Researcher: This site on an archaeal PIN domain ribonuclease mixes acidic side chains with nonpolar patches. How does a nanobody cover the greasy parts without leaving buried charges unpartnered?

The target is: MPVVDTNVLIHGRGEISDKILIVPGVPEEVESDGAANVLSNLDYEVQEPDESILEDVKEKSDDINSPTSEVDEKLLALALECSLPLLTDDKALQNLALYTDVEIRGFLDDPIEEKFRWQERCSNCGSEVSSPPCPRCGSRQVSQKQVRCS

The starting nanobody is: QVQLVESGGGLVQAGGSLRLSCTASGRTSDISSFAWFRQAPGKERDRVSAILLSLGSTWYHDSVKGRFTISRDNAKNTVYLQMNSLKPEDTAVYYCAARLRGSYSYEGEYDYWGQGTQVTVSS

Here is the predicted structure of the unmutated complex.
């Protein structure tokens, strides 16, 4: 029984045969996308994650500057709480899950295997920048770069 | 192989406290979580509490929230369950269990189990 994100439900219609676990925000996102009939054909259960586990997931997400939504973070917290696999093609959510012991499954593509974090880097010289301007070259242009972690 | 040994069970009056210990030995570096389960006679085995080592998160069954506290001493490979405000319905055999990283079996399935320790709460 995997925990499944909204985009897999919307795009994977008819290919999910197992009972699935989702959070309350997922039905709302499916409805907003105009795909409400997707859920009527699925065997699913809706559950909120434990609040303490969710806070730990949010703390890790903030620590690595993860661009994951609250719904995504609830899905990961629920998978962690229940020791269930997480089915998602979202690379940021897969990455956040790699900081936990949750099994990641991809729907369209294989999941990522190496975790990363986001760092601000100088767009001119590539140096890590905690506060513009860049201490090496003086540029005020920065970008978010994915930096691999071991 | 991982070996789990529980201790600290016994007889206690309602309202009392007990502290259970579970010491892990063997190849413990691959453990992703520990849990305490309990089983009363004729009942299914239920998860009471868990500690999830990746983030240090703790989980409690609603029936024990606010009364039980799980903790870990990483240096001693020991997990504790502090049980306060004990009730007769807490009477059960308590089991320590461990899950390995990458073990994505059925929900609630753990890879290693202790022998169990009896907790009896008298009214």
């Amino acid at each position: 029984m995997p925990v499944v994100d909204t985009n897999v439900l919307i795009h994977g219609r008819g290919e999910i045969s197992d009972k699935i676990l989702i959070v309350p925000g997922v039905p709302e996102e499916v409805e907003s996308d105009g795909a409400a009939n997707v859920l009527s054909n699925l065997d699913y259960e809706v559950q909120e994650p434990d609040e303490s586990i969710l806070e730990d997931v949010k703390e890790k997400s903030d620590d690595i500057n993860s661009p994951t939504s609250e719904v995504d973070e609830k899905l990961l917290a629920l998978a962690l709480e229940c020791s269930l696999p997480l089915l998602t093609d979202d690379k940021a959510l897969q990455n956040l899950a790699l900081y936990t012991d949750v099994e990641i499954r991809g729907f369209l593509d294989d999941p990522i295997e190496e975790k990363f974090r986001w760092q601000e880097r100088c767009s001119n010289c590539g140096s890590e920048v905690s506060s513009p301007p860049c201490p090496r070259c003086g540029s005020r242009q920065v970008s978010q770069k994915q930096v691999r972690c071991s | 192989q991982v070996q789990l040994v529980e201790s600290g069970g016994g007889l206690v009056q309602a309202g009392g406290s007990l502290r259970l210990s579970c010491t892990a030995s063997g190849r413990t570096s691959d453990i992703s979580s520990f849990a305490w389960f309990r089983q009363a006679p004729g009942k299914e085995r239920d998860r009471v509490s868990a500690i999830l080592l990746s983030l240090g998160s703790t989980w409690y069954h609603d029936s024990v929230k606010g009364r039980f506290t799980i903790s870990r001493d990483n240096a001693k490979n020991t997990v504790y369950l502090q049980m306060n405000s004990l009730k007769p319905e807490d009477t059960a055999v308590y089991y320590c269990a461990a899950r390995l990283r990458g073990s994505y079996s059925y929900e609630g399935e753990y890879d290693y189990w202790g022998q169990g320790t009896q907790v009896t709460v008298s009214s």

Modeller: It needs both a close fit and well-placed polar groups. The structures, and every verdict on binding, come from computation rather than measurement. Numbering runs sequentially along each chain, with no antibody scheme.

Researcher: Replacements are all in the binder, each compared with the working design, the best so far. What's the binding outcome of S57G?

Modeller: A large predicted reduction. S57, in CDR2, hydrogen-bonds to the target's helical D56. Glycine removes the hydroxyl and loosens the backbone, and no reliable pose emerges.

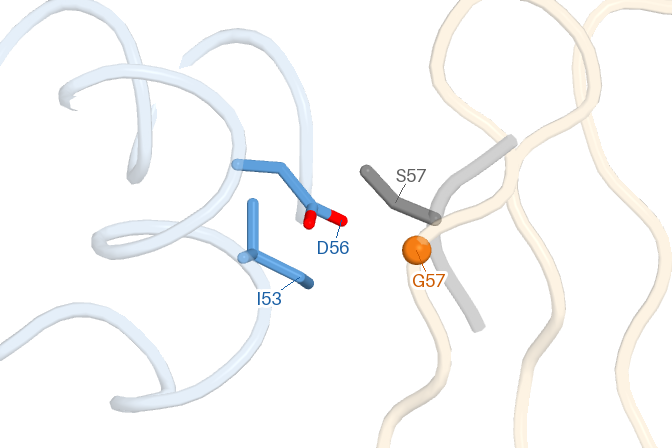
S57G near target I53 and D56, with the old side chain gray, the new orange and the target blue. The close-ups each come from a single predicted structure, whose polar contacts are dashed; a bond that most other predictions lack is treated as absent in the text.

Researcher: True or false: with W59R, the binder no longer binds as well.

Modeller: True, it is predicted to bind less well. CDR2's W59 lies against target D50, I53 and E81, hydrogen-bonding to E81. Arginine's placement is uncertain; its charge apparently cannot compensate for losing the broad ring.

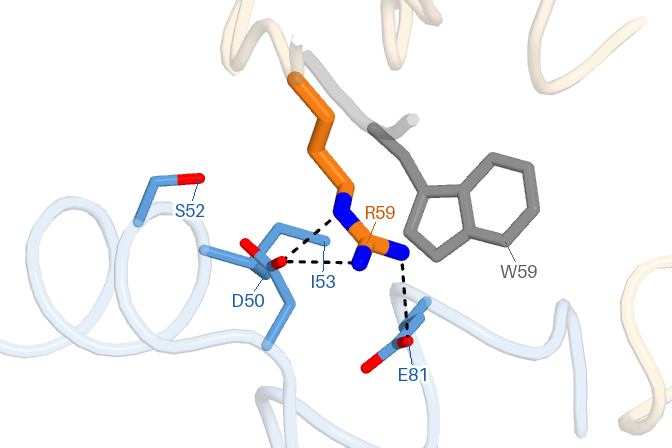
W59R with target D50, I53 and E81.

Researcher: Is this binder improved by L55G?

Modeller: It appears not; predicted binding worsens sharply. L55 in CDR2 nestles among target D56, V57, K60 and T100. Glycine would leave that space empty, and the complex becomes uncertain.

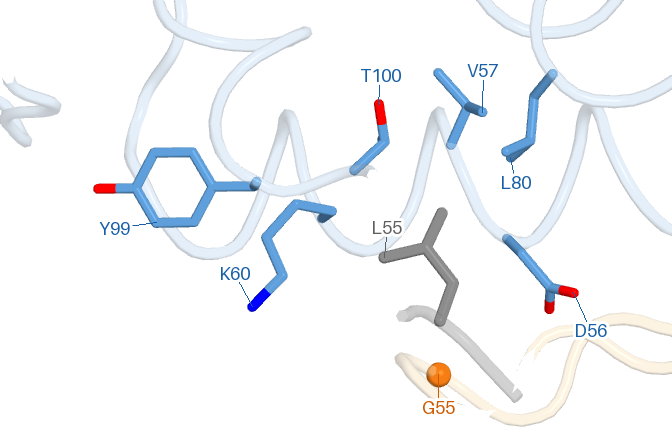
L55G overlaid on the earlier pose, with target D56, V57, K60 and T100.

Researcher: I need a binder at least as good as the working design. Does S57A clear that bar?

Modeller: No, it is predicted to fall far short, without a dependable pose. Alanine avoids glycine's flexibility but still cannot hydrogen-bond to target D56, which points to the hydroxyl as what matters.

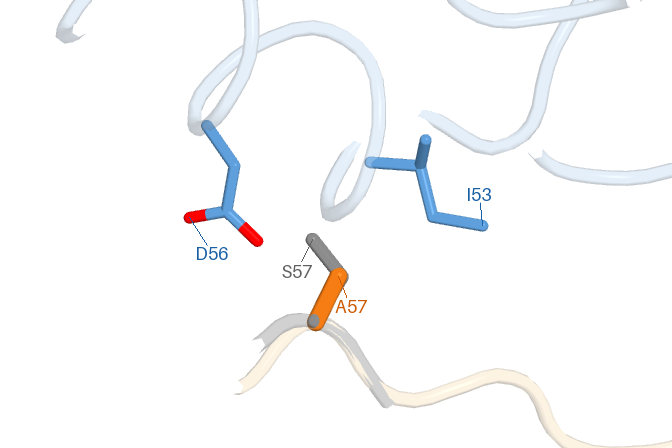
S57A overlaid on the earlier pose, with target I53 and D56.

Researcher: Should I expect S57R to leave binding intact, or change it?

Modeller: Expect a change for the worse, with no settled pose. Arginine could in principle pair with target D56, but is probably too long to take over serine's close hydrogen bond.

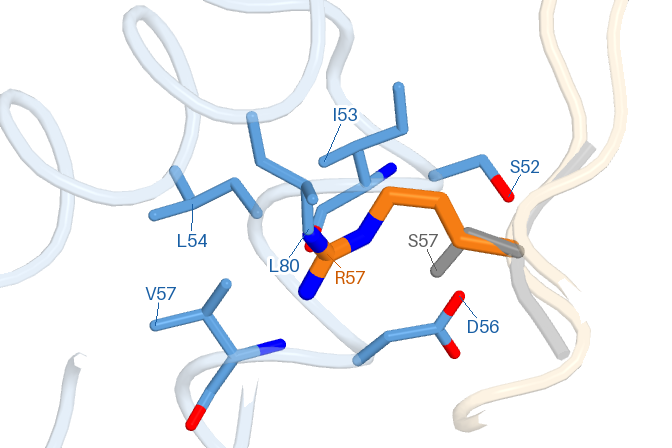
S57R overlaid on the earlier pose, with target I53, D56 and V57.

Researcher: Is L55Q harmful or helpful to the complex?

Modeller: Very harmful in the prediction, and the pose is unresolved. Glutamine roughly preserves leucine's size but brings a polar amide toward target V57, so this spot seems to need nonpolar bulk.

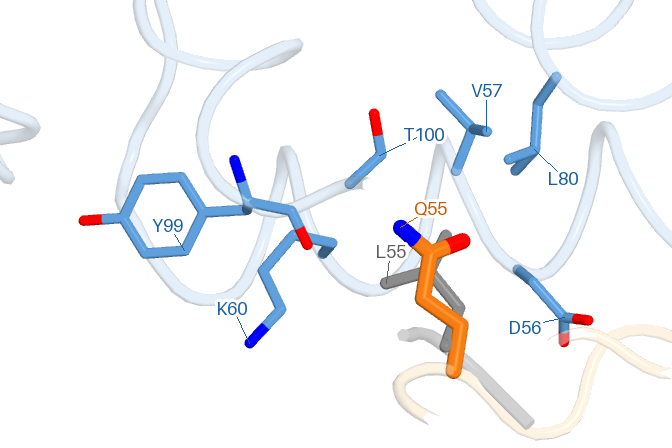
L55Q overlaid on the earlier pose, with target V57, K60 and T100.

Researcher: What does S54G do to binding?

Modeller: It brings a large predicted reduction. S54 in CDR2 rests against target T100. Glycine yields no trustworthy pose, perhaps because it gives up that contact and makes the loop floppier.

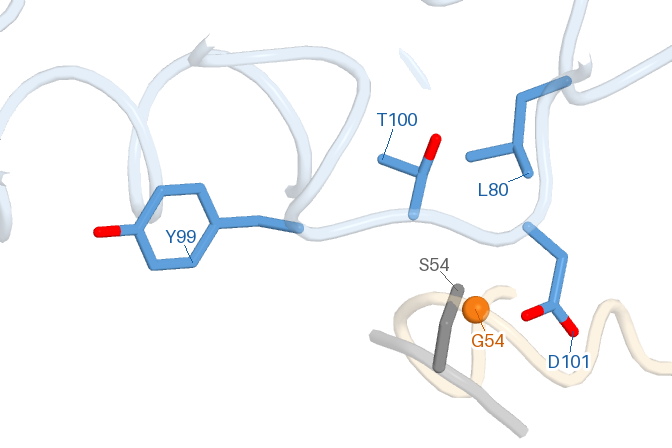
S54G with target T100 and D101.

Researcher: True or false: S32Y binds less well than the working design.

Modeller: True, much less well by prediction. S32, in CDR1, sits against the target's loop residue D101. Tyrosine cannot be placed reliably, and its ring may simply be too large there.

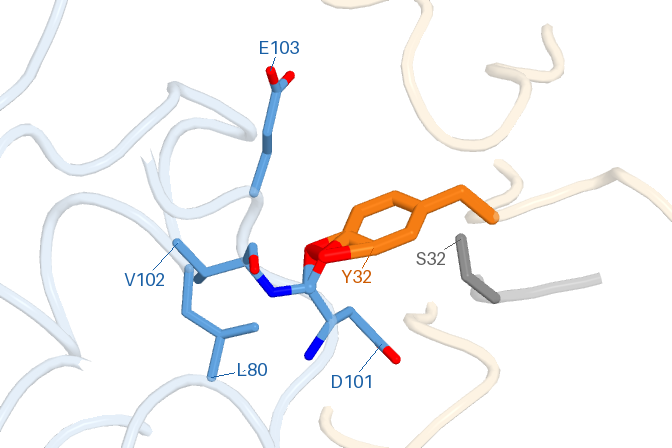
S32Y with target D101, V102 and E103.

Researcher: Does T58P improve the binder?

Modeller: It appears not; modelled binding drops steeply, leaving the pose in doubt. CDR2's T58 only grazes target D50, S52 and I53, so contacts explain little. Proline may distort the backbone between the binder's S57 and W59.

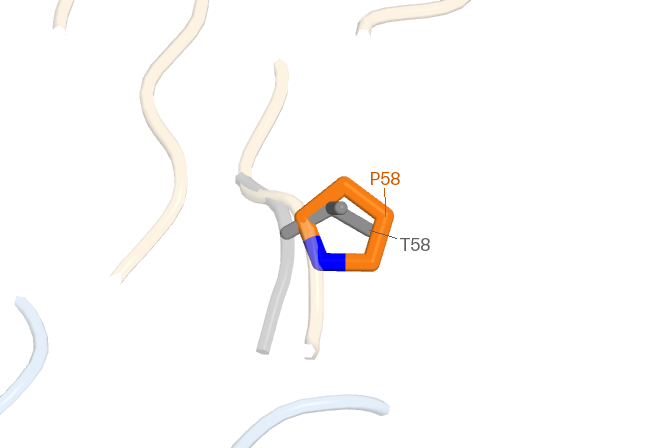
T58P overlaid on the earlier pose, with no target residue close enough to draw.

Researcher: Does R99L at least match the working design?

Modeller: Yes, it is predicted to surpass it, and is carried forward. R99 in CDR3 presses against target S83, which leucine only brushes. Meanwhile binder Y104 gains a hydrogen bond to target R105, and binder Y106 gains contact with target L84. Removing a long, charged side chain may let CDR3 settle better.

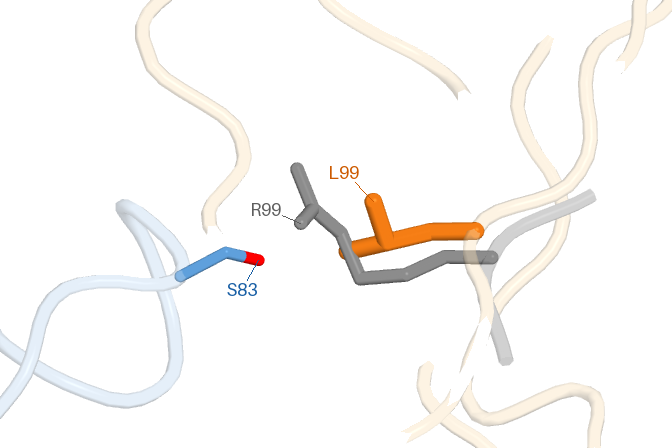
R99L beside target S83.

Researcher: With R99L in place, should I expect W59H to preserve binding or change it?

Modeller: Expect a large change for the worse, with no convincing pose. Histidine can donate a hydrogen bond, but its small ring probably cannot span target D50, I53 and E81 as tryptophan does.

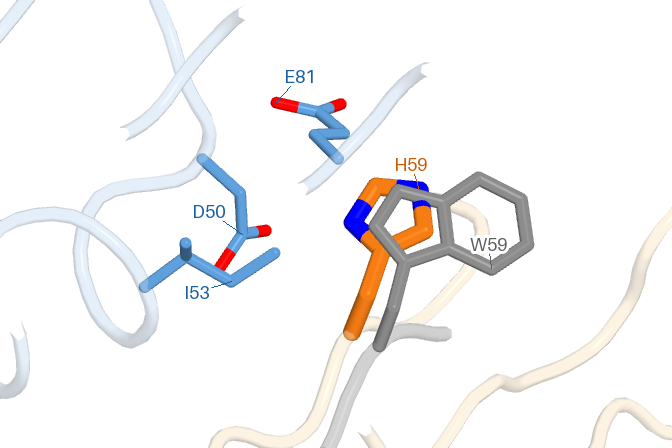
W59H with target D50, I53 and E81.

Researcher: Is S54A harmful or helpful?

Modeller: Helpful, according to the prediction, so it joins R99L in the working design. Serine now lies against target T100 and D101, and alanine keeps both contacts, so these don't explain the gain. A methyl may be easier to bury than a hydroxyl, while retaining the contact and backbone restraint that glycine lacks.

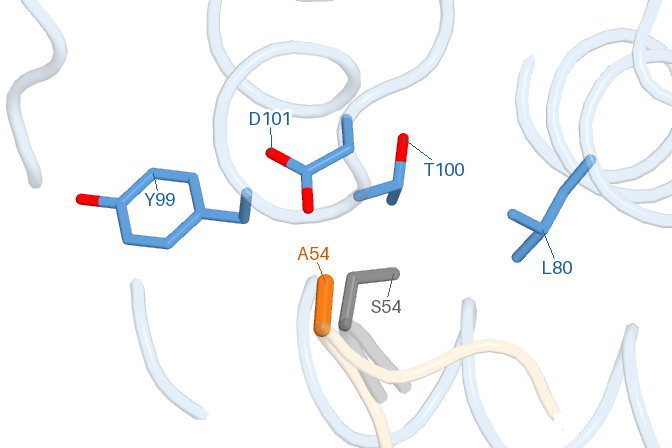
S54A with target T100 and D101.

Researcher: What's the binding outcome of L55F?

Modeller: A large predicted reduction, with no credible pose. Phenylalanine is nonpolar, but its rigid ring probably doesn't fit leucine's niche among target D56, V57, K60 and T100. Shape seems to matter alongside greasiness.

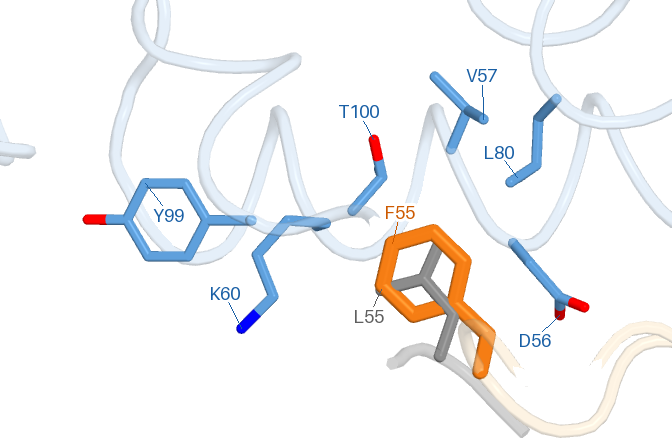
L55F with target D56, V57, K60 and T100.

Researcher: True or false: L52F weakens binding.

Modeller: False; it is predicted to bind better, and joins R99L/S54A. L52 in CDR2 contacts target L80, whereas phenylalanine also reaches I53 and E81. The ring seems to fill spare room over this partly nonpolar helical surface.

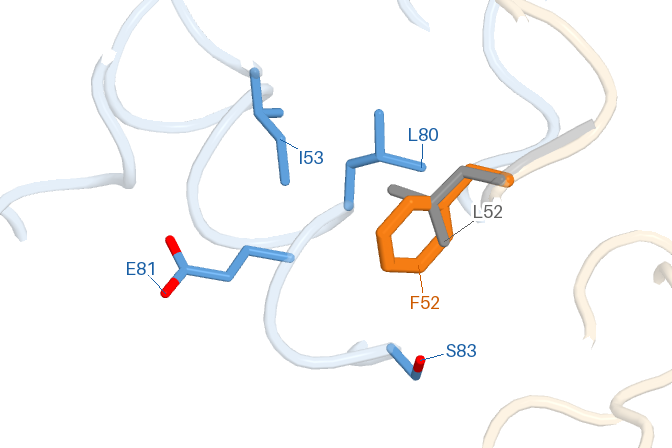
L52F with target I53, L80 and E81.

Researcher: Is the binder improved by Y106W?

Modeller: It appears not; computed binding is far worse. Y106 in CDR3 lies against target M1, P2, D18 and P85, with a backbone-to-backbone hydrogen bond to M1 and another hydrogen bond to R105. Tryptophan leaves the pose uncertain, plausibly because it is bulkier and lacks the hydroxyl.

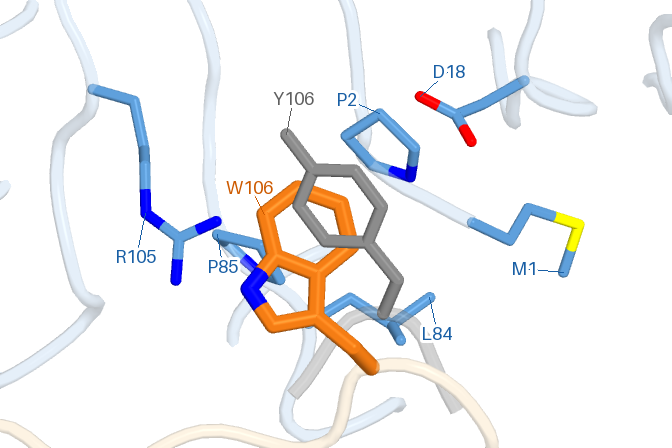
Y106W overlaid on the earlier pose, with target M1, P2, D18, P85 and R105.

Researcher: I need to at least equal the working design. Does Y110F clear that bar?

Modeller: Yes, it roughly matches it in the prediction, though without a gain it isn't kept. CDR3's Y110 hydrogen-bonds to target S83, while phenylalanine scarcely reaches that residue. The bond appears dispensable, perhaps because water can substitute.

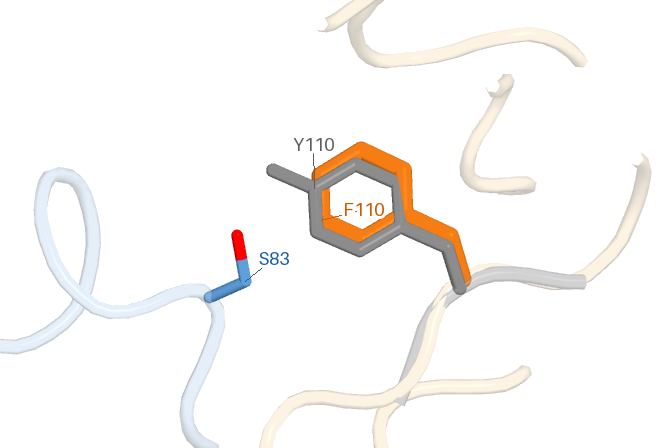
Y110F beside target S83.

Researcher: Which design comes out best overall?

Modeller: L52F/S54A/R99L, with a confidently modelled interface and far better predicted binding than the start.

Its sequence is: QVQLVESGGGLVQAGGSLRLSCTASGRTSDISSFAWFRQAPGKERDRVSAIFLALGSTWYHDSVKGRFTISRDNAKNTVYLQMNSLKPEDTAVYYCAALLRGSYSYEGEYDYWGQGTQVTVSS

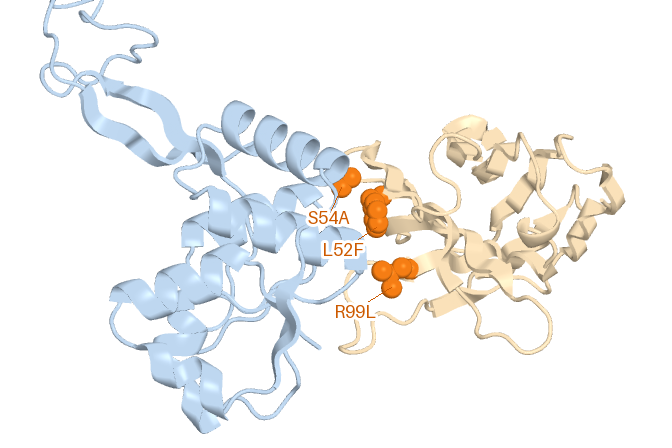
The final complex, target pale blue and binder pale orange, with L52F, S54A and R99L as orange spheres.

Researcher: So what does this target want from a binder?

Modeller: The predictions favor a closely fitted CDR2 against the target's helices: phenylalanine at binder position 52, alanine at 54, leucine at 55, serine at 57 for target D56, and tryptophan at 59 for target I53 and E81. In CDR3 they favor leucine over arginine at 99 and tyrosine at 106, while 110 accepts tyrosine or phenylalanine.

Other modelled contacts go untested by replacement. Binder R101 and K65 form salt bridges with target D101 and D50 respectively, binder R47 hydrogen-bonds to the backbone of target E81, and binder Y104 lies across the target's loops.

The predictions disfavor glycine at binder positions 54, 55 and 57, proline at 58, and larger rings at 32, 55 and 106. They also caution against arginine at 57 or 59: despite the acidic neighbours, fit appears to count for more there than opposite charge.